The target is a DUF3108 domain-containing protein from unclassified Acidobacteriota, possibly a single domain of it.

Target sequence: MKPLSRIVITIVVLNFYAHAAPKPHVISLGRWTTVSLGAPDGVSNPLQLKVRPLYVDGKTKEFTTGAAHDVTERTFAVQRIYRINDSLPQQTGPTQWQWQRGGWVLVDRLTGKVQPISLAEFDPDYSAVNWFRDYAAYCGVSDDGGKLFAIIMQIGRRKPLLKKAAGDSTDSQAACVPPVWERNPVRVTFAPNPGQKLTFSVKSHAIDAITQDESEGGE

Starting minibinder: DEKRKLYKLAKAAVRKYRREGYYAPPGARIMKDLDGKLFIRVLLRNADTGKDVLLDVDLDGNVTTKYEE

Backbone model:
Amino acid sequence: MKPLSRIVITIVVLNFYAHAAPKPHVISLGRWTTVSLGAPDGVSNPLQLKVRPLYVDGKTKEFTTGAAHDVTERTFAVQRIYRINDSLPQQTGPTQWQWQRGGWVLVDRLTGKVQPISLAEFDPDYSAVNWFRDYAAYCGVSDDGGKLFAIIMQIGRRKPLLKKAAGDSTDSQAACVPPVWERNPVRVTFAPNPGQKLTFSVKSHAIDAITQDESEGGE
Amino acid sequence: DEKRKLYKLAKAAVRKYRREGYYAPPGARIMKDLDGKLFIRVLLRNADTGKDVLLDVDLDGNVTTKYEE
């Protein structure tokens, strides 16, 4: 009269929870150290800059400078700095090590990979990158040093979303200040030269759209 | 001019290393040697091995390679 039936369906479901994903790599930035950037002529006062190592699983992967920028919870961007052998060809004596700013790298916390970010027309001495999400805004300079640009790059794209001509460089071209991002709406303002401003709106669609809002000091 | 020529020669020299996993970060430098002759210096990095290679390329297209520790 009393059929006792136990429905036991839950046991199989518990087994797949025991196979959780592998641990992420251990990524950290070390302590700051002040270094000097050498002058090419050897007599000018060196510029001082702060550097810190990027560690991946306890090993130094890169030296970095400046603030890191979180692109996502998984990935961040940071500017590389490195030592270069600055000895001239056929020069005798001890190696002349000098620090030099490099490009930007993307660090993936899950895989531990450190990969260069493609930044068109980027010059480490002129360009100062300011990030908004996965957008990099900076002033660019042509390979021959003659032309200036306002540039927006997006991580994962080969071509700039924006590459607007911003005039010719001068003999004493000052470094570009970092572009300024604003929200509501999303806008970025470039100042490639003193007294020159270029402002662009960025619309997030399936195809990103960039429109120029205003210009001051040039056109 | 000579700067543009050096940048072209540097790009050609770097091409040989790209097949072996090297990339050239920005910041190639035009310099003068002890005789006053122009050359371009490029640092190459292998992202897989962590090795650095320094290339000096002169206006004649000669490439001198130094390895960094």
């Amino acid at each position: 009269m009393k059929p006792l039936s136990r429905i036991v369906i839950t046991i199989v479901v518990l087994n797949f929870y025991a196979h959780a994903a592998p641990k992420p790599h251990v990524i950290s930035l070390g302590r700051w150290t002040t270094v000097s950037l050498g002058a090419p002529d050897g007599v000018s006062n060196p510029l001082q800059l702060k550097v810190r190592p990027l560690y991946v699983d306890g090993k130094t992967k890169e030296f970095t400078t400046g603030a890191a920028h979180d692109v996502t919870e998984r990935t961040f961007a940071v500017q590389r700095i490195y030592r270069i052998n600055d000895s001239l060809p056929q020069q005798t004596g001890p190696t002349q090590w000098q620090w030099q700013r490099g490009g930007w790298v993307l660090v993936d916390r899950l895989t531990g990979k450190v990969q260069p970010i493609s930044l068109a027309e980027f010059d480490p001495d002129y360009s100062a990158v300011n990030w908004f999400r996965d957008y990099a805004a900076y002033c660019g300079v042509s390979d021959d040093g003659g032309k200036l640009f306002a540039i927006i790059m997006q991580i994962g794209r080969r071509k700039p979303l924006l590459k607007k001509a911003a005039g010719d460089s001068t003999d004493s071209q000052a470094a570009c200040v970092p572009p300024v991002w604003e929200r509501n709406p999303v806008r970025v303002t470039f100042a490639p030269n003193p007294g020159q401003k270029l402002t662009f709106s960025v619309k997030s669609h399936a195809i990103d759209a960039i429109t120029q809002d205003e210009s001051e000091g040039g056109e | 001019d000579e700067k543009r020529k050096l940048y072209k020669l540097a790009k050609a020299a770097v091409r040989k290393y790209r097949r072996e996993g090297y990339y050239a970060p920005p910041g190639a430098r035009i310099m003068k040697d002890l005789d006053g002759k122009l050359f371009i210096r490029v640092l190459l990095r292998n992202a897989d091995t962590g090795k650095d290679v320094l290339l000096d390329v002169d206006l004649d297209g000669n490439v001198t390679t130094k390895y960094e520790e």

All structures and outcomes here come from a structural model, so they are plausible predictions that no experiment has checked.

## Design 1: K66R

The binder's Lys66, on strand 5, grazes target Asn85, Ser87 and Leu88. What does K66R do?

Result: Little change in binding is expected. Arginine keeps the positive charge and only brushes target Asn85 and Ser87. The starting design remains the current lead.

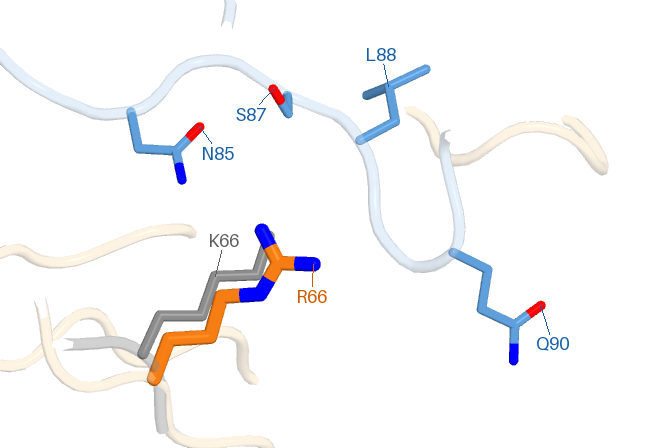
K66R near target Asn85, Ser87 and Leu88, with the old side chain gray, the new one orange and target residues blue. These views use one predicted model apiece and draw its polar contacts as dashes; a bond that most other predictions lack is treated as absent in the text.

## Design 2: E68N

Glu68, in the binder's tail, rests against target Trp97. How does E68N fare?

Result: The mutation is expected to help, and this design becomes the current lead. Asn68 hydrogen-bonds to the backbone of target Arg83 and Asn85 and packs against Ile84, which binder Arg41 lets go. Binder Lys66 also gains a bond to the target's Ser87 backbone. An amide can both donate and accept hydrogen bonds, which probably suits this exposed backbone.

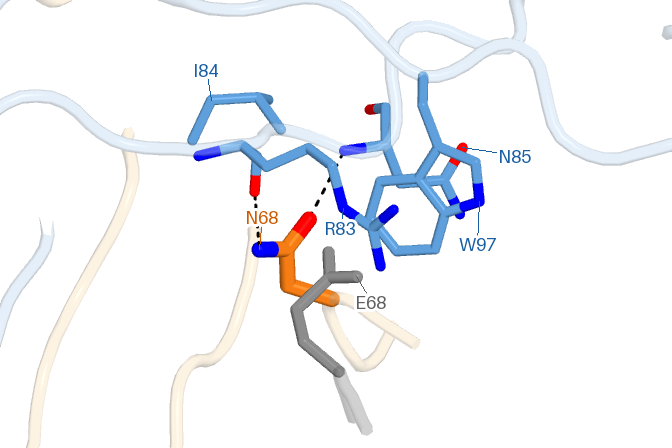
E68N with target Arg83, Ile84, Asn85 and Trp97.

## Design 3: E69D

The binder's last residue, Glu69, lightly touches target Asn85, Thr95 and Trp97. Does shortening it with E69D matter?

Result: Predicted binding is about the same, so Glu69 stays. Aspartate just reaches target Trp97, and there was probably little to lose.

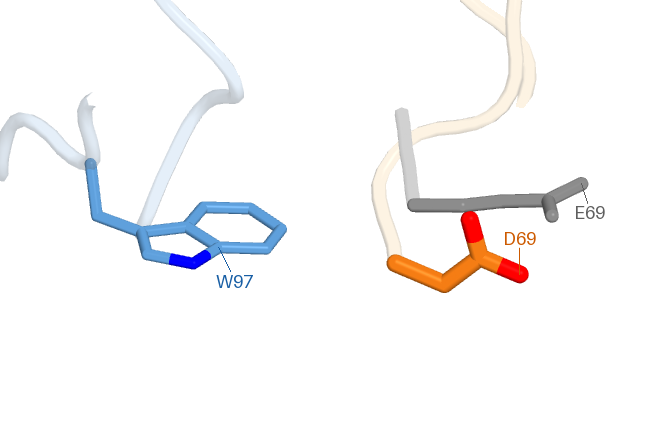
E69D beside target Trp97.

## Design 4: P25F

Pro25, in a binder loop, makes only glancing contact with target Tyr82. What happens with P25F?

Result: This design is expected to be a stronger binder and takes over as the current lead. Phe25 packs against target Arg80 and Tyr82, and binder Glu69 gains a backbone hydrogen bond to target Asn85. The broad ring probably covers surface that proline could not reach, and aromatic rings pair well with both arginine and tyrosine.

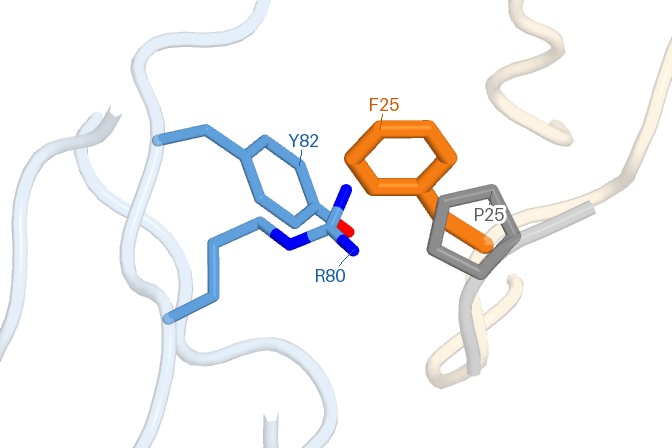
P25F with target Arg80 and Tyr82.

## Design 5: L43D

Leu43, on the binder's strand 3, lies against target Tyr82. What is the effect of L43D?

Result: The mutation is expected to hurt badly and is dropped. The model can no longer place the binder with confidence, so the new contacts are unknown. A likely cause is the cost of burying a charge where a hydrophobic side chain met the ring.

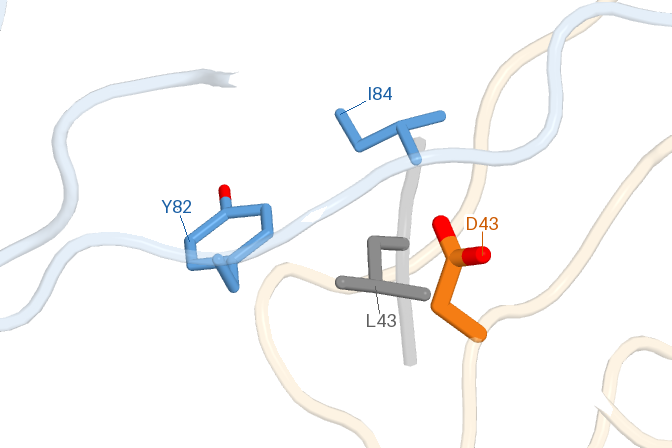
L43D with target Tyr82 and Ile84.

## Design 6: K32Q

Lys32, on the binder's strand 2, skims target Leu88. What comes of removing its charge with K32Q?

Result: No real difference is expected, and Lys32 stays. Glutamine is just as peripheral, although binder Leu34 loses its packing against target Gln90 and Gln91.

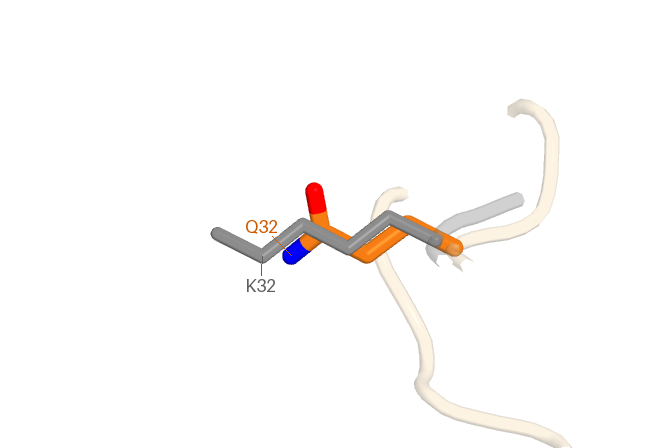
K32Q, with no target residue close enough to be drawn.

## Design 7: R41N

From strand 3, the binder's Arg41 hydrogen-bonds to the backbone of target Asn85 and Ser87. How does R41N compare?

Result: A much weaker binder is expected, so Arg41 is kept. Asn41 hardly reaches target Ile84, and binder Glu69 loses its bond to target Asn85. New contacts from binder Tyr7 and Lys66 do not compensate. Asparagine is probably too short to bridge to the target loop as arginine does.

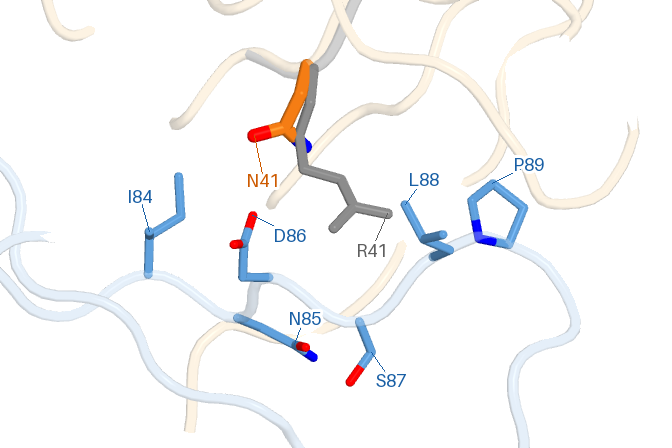
R41N beside the target stretch from Ile84 to Pro89.

## Design 8: D35P

Asp35 sits in a binder loop with no lasting target contact. What does stiffening the loop with D35P do?

Result: The mutation is expected to be neutral and is not kept. Proline also stays clear of the target, while neighbouring Leu34 slips off target Gln90.

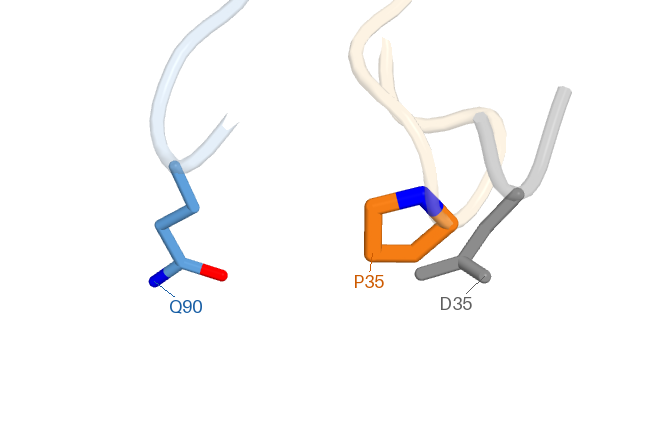
D35P near target Gln90.

## Design 9: R4Q

Arg4, on the binder's first helix, packs against target Asp144. How does R4Q turn out?

Result: Expected binding hardly moves, and Arg4 stays. Glutamine only grazes target Asp144, which suggests that this contact contributes little despite its opposite charges.

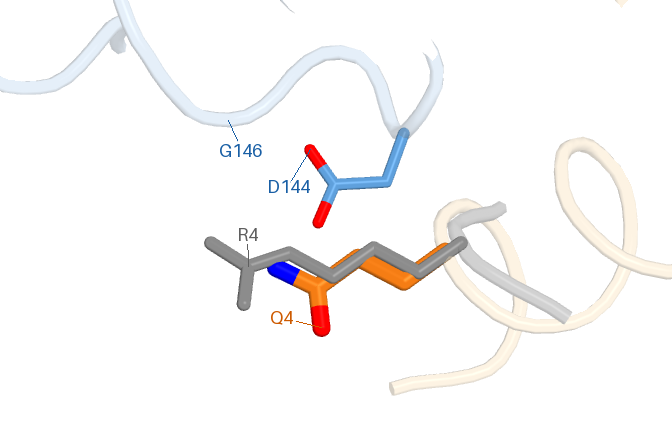
R4Q with target Asp144 and Gly146.

## Design 10: G27V

The binder's Gly27, in a loop, makes a backbone hydrogen bond to target Gln100. What follows from adding a side chain with G27V?

Result: This is expected to hurt, so glycine remains. Val27 packs against target Tyr82, Ile84 and Gln100, but the hydrogen bond is gone. The branched side chain may crowd the loop out of its bonding position, costing more than the added packing returns.

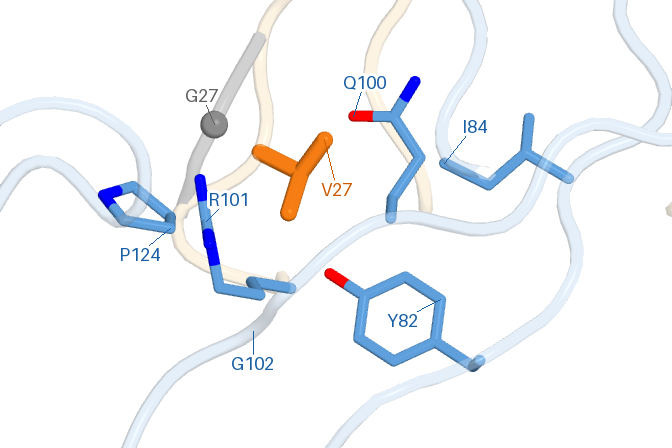
G27V with target Tyr82, Ile84, Gln100 and Gly102.

## Design 11: R29D

Arg29, on the binder's strand 2, forms a salt bridge with target Asp86 and leans on Gln100. What does reversing the charge with R29D do?

Result: The design is expected to be a weaker binder and is set aside. Asp29 hydrogen-bonds to target Gln100, but the salt bridge disappears, and binder Leu34 and Phe39 lose some packing. Repulsion from target Asp86 probably contributes.

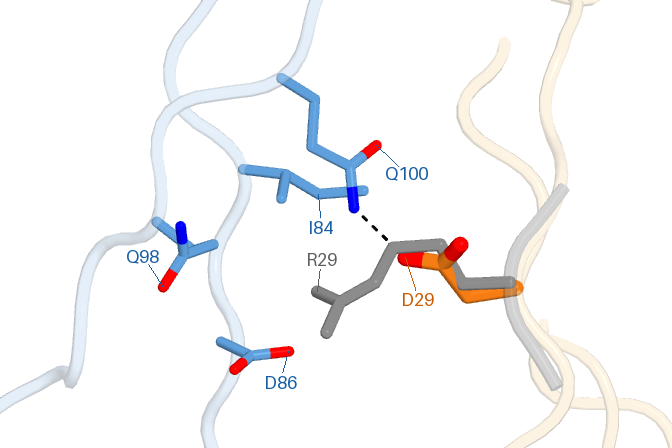
R29D with target Asp86 and Gln100.

## Design 12: N68R

In the current lead, Asn68 bonds to the backbone of target Arg83 and Asn85 and packs against Ile84 and Trp97. What about N68R?

Result: Binding is expected to suffer greatly, and Asn68 is retained. Arg68 finds no stable contact, and binder Leu54 and Glu69 both release target Asn85, although binder Arg41 gains a salt bridge with target Asp86. Arginine is probably too long for a site that fits a compact amide.

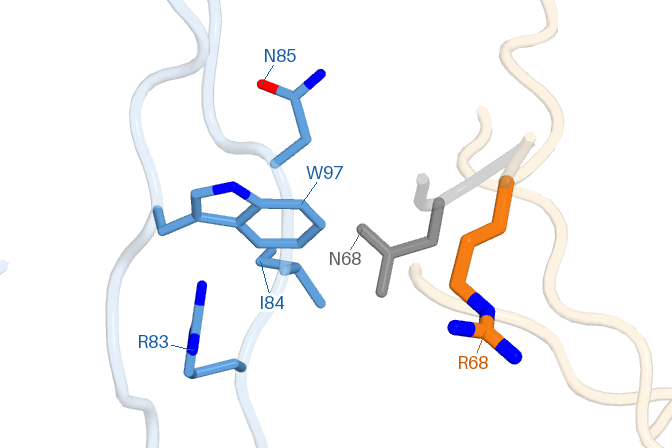
N68R with target Arg83, Ile84, Asn85 and Trp97.

## Design 13: E69D

The binder's Glu69 now has a backbone hydrogen bond to target Asn85. How does E69D behave in this setting?

Result: Again, no appreciable change is expected, and Glu69 stays. Aspartate loses the bond and merely brushes target Asn85, Thr95 and Trp97, so that bond appears dispensable.

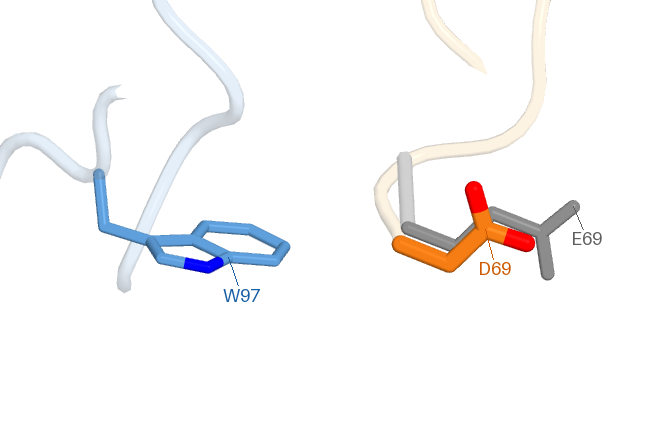
E69D next to target Trp97.

## Design 14: L34W

Leu34, in a binder loop, packs against target Leu88, Gln90 and Gln91. What does the bulkier L34W bring?

Result: It is expected neither to help nor to hurt, and Leu34 remains. Tryptophan keeps target Leu88 and Gln91 but exchanges Gln90 for a hydrogen bond to the Pro89 backbone, apparently an even trade.

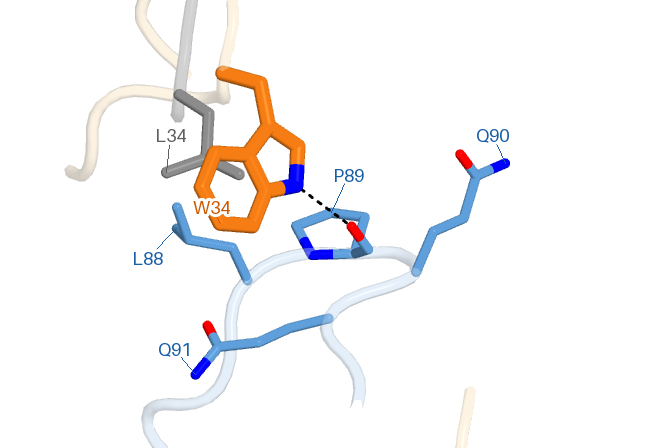
L34W with target Leu88, Pro89, Gln90 and Gln91.

## Design 15: M31F

Met31, on the binder's strand 2, barely reaches target Asp86 and Leu88. How does M31F do?

Result: The mutation is expected to help, making this the current lead. Phe31 packs against both residues, probably because its rigid ring covers the target loop more fully. Binder Leu34 gives up target Gln91, and binder Asn68 gives up target Ile84.

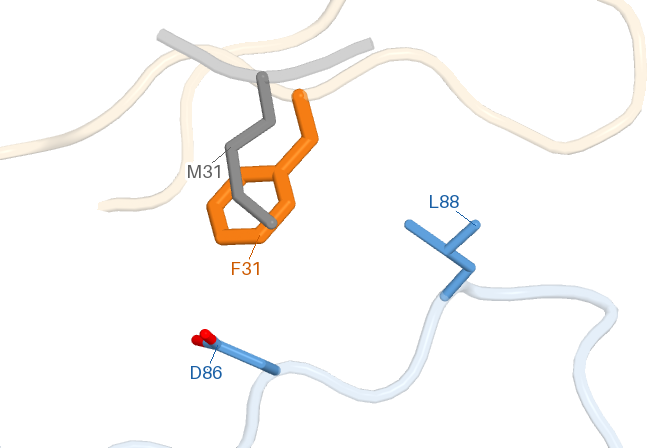
M31F with target Asp86 and Leu88.

## Design 16: F31K

The binder's Phe31 now rests on target Asp86 and Leu88. What if F31K puts a positive charge there?

Result: Binding is expected to be comparable, and Phe31 stays. Lys31 takes over the salt bridge to target Asp86, while binder Arg29 switches to target Asp125 and binder Gly27 loses its bond to target Gln100. The gains and losses seem to cancel.

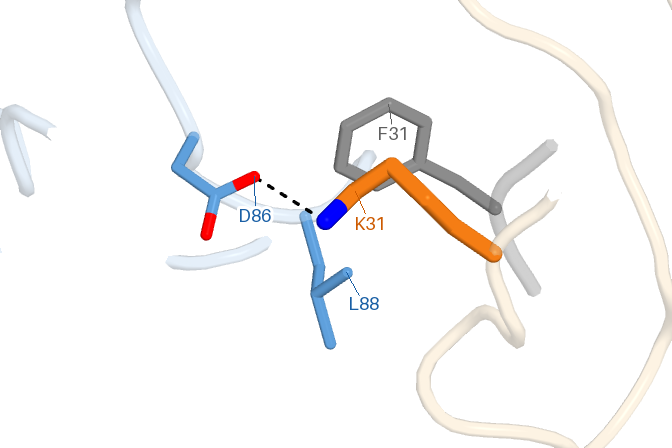
F31K with target Asp86 and Leu88.

## What the target wants

The best design, from Design 15, carries E68N, P25F and M31F and is expected to be a much stronger binder than the start.

Final sequence: DEKRKLYKLAKAAVRKYRREGYYAFPGARIFKDLDGKLFIRVLLRNADTGKDVLLDVDLDGNVTTKYNE

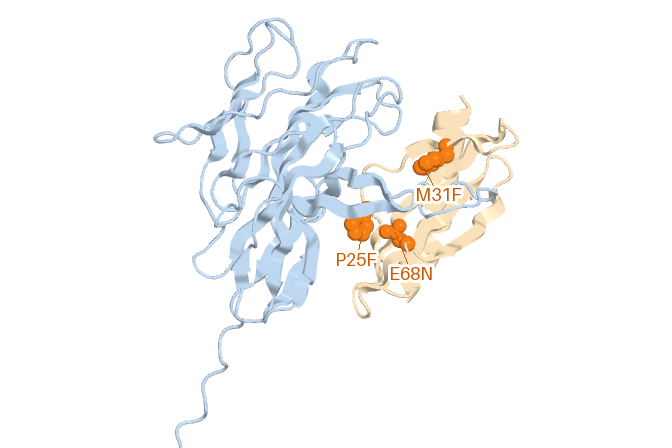
The final complex, with the target pale blue, the binder pale orange and the mutated side chains as orange spheres.

The predictions favor a binder that grips the target's stretch from Arg80 to Pro89 in three ways. Its exposed backbone needs hydrogen-bond partners of the right length: a long arginine at binder position 41 and a short asparagine at 68. Target Tyr82 wants nonpolar neighbours, with an aromatic ring at binder position 25 and leucine at 43. Target Asp86 prefers a positive charge at binder position 29, while 31 can offer either a ring for packing or a lysine for a salt bridge. Glycine at binder position 27 preserves the backbone bond to target Gln100.

Binder positions 4, 32, 34, 35, 66 and 69 tolerate the mutations tried, with no predicted gain. The predictions argue against an acid at 29 or 43, a branched side chain at 27, a short one at 41 and a long, charged one at 68.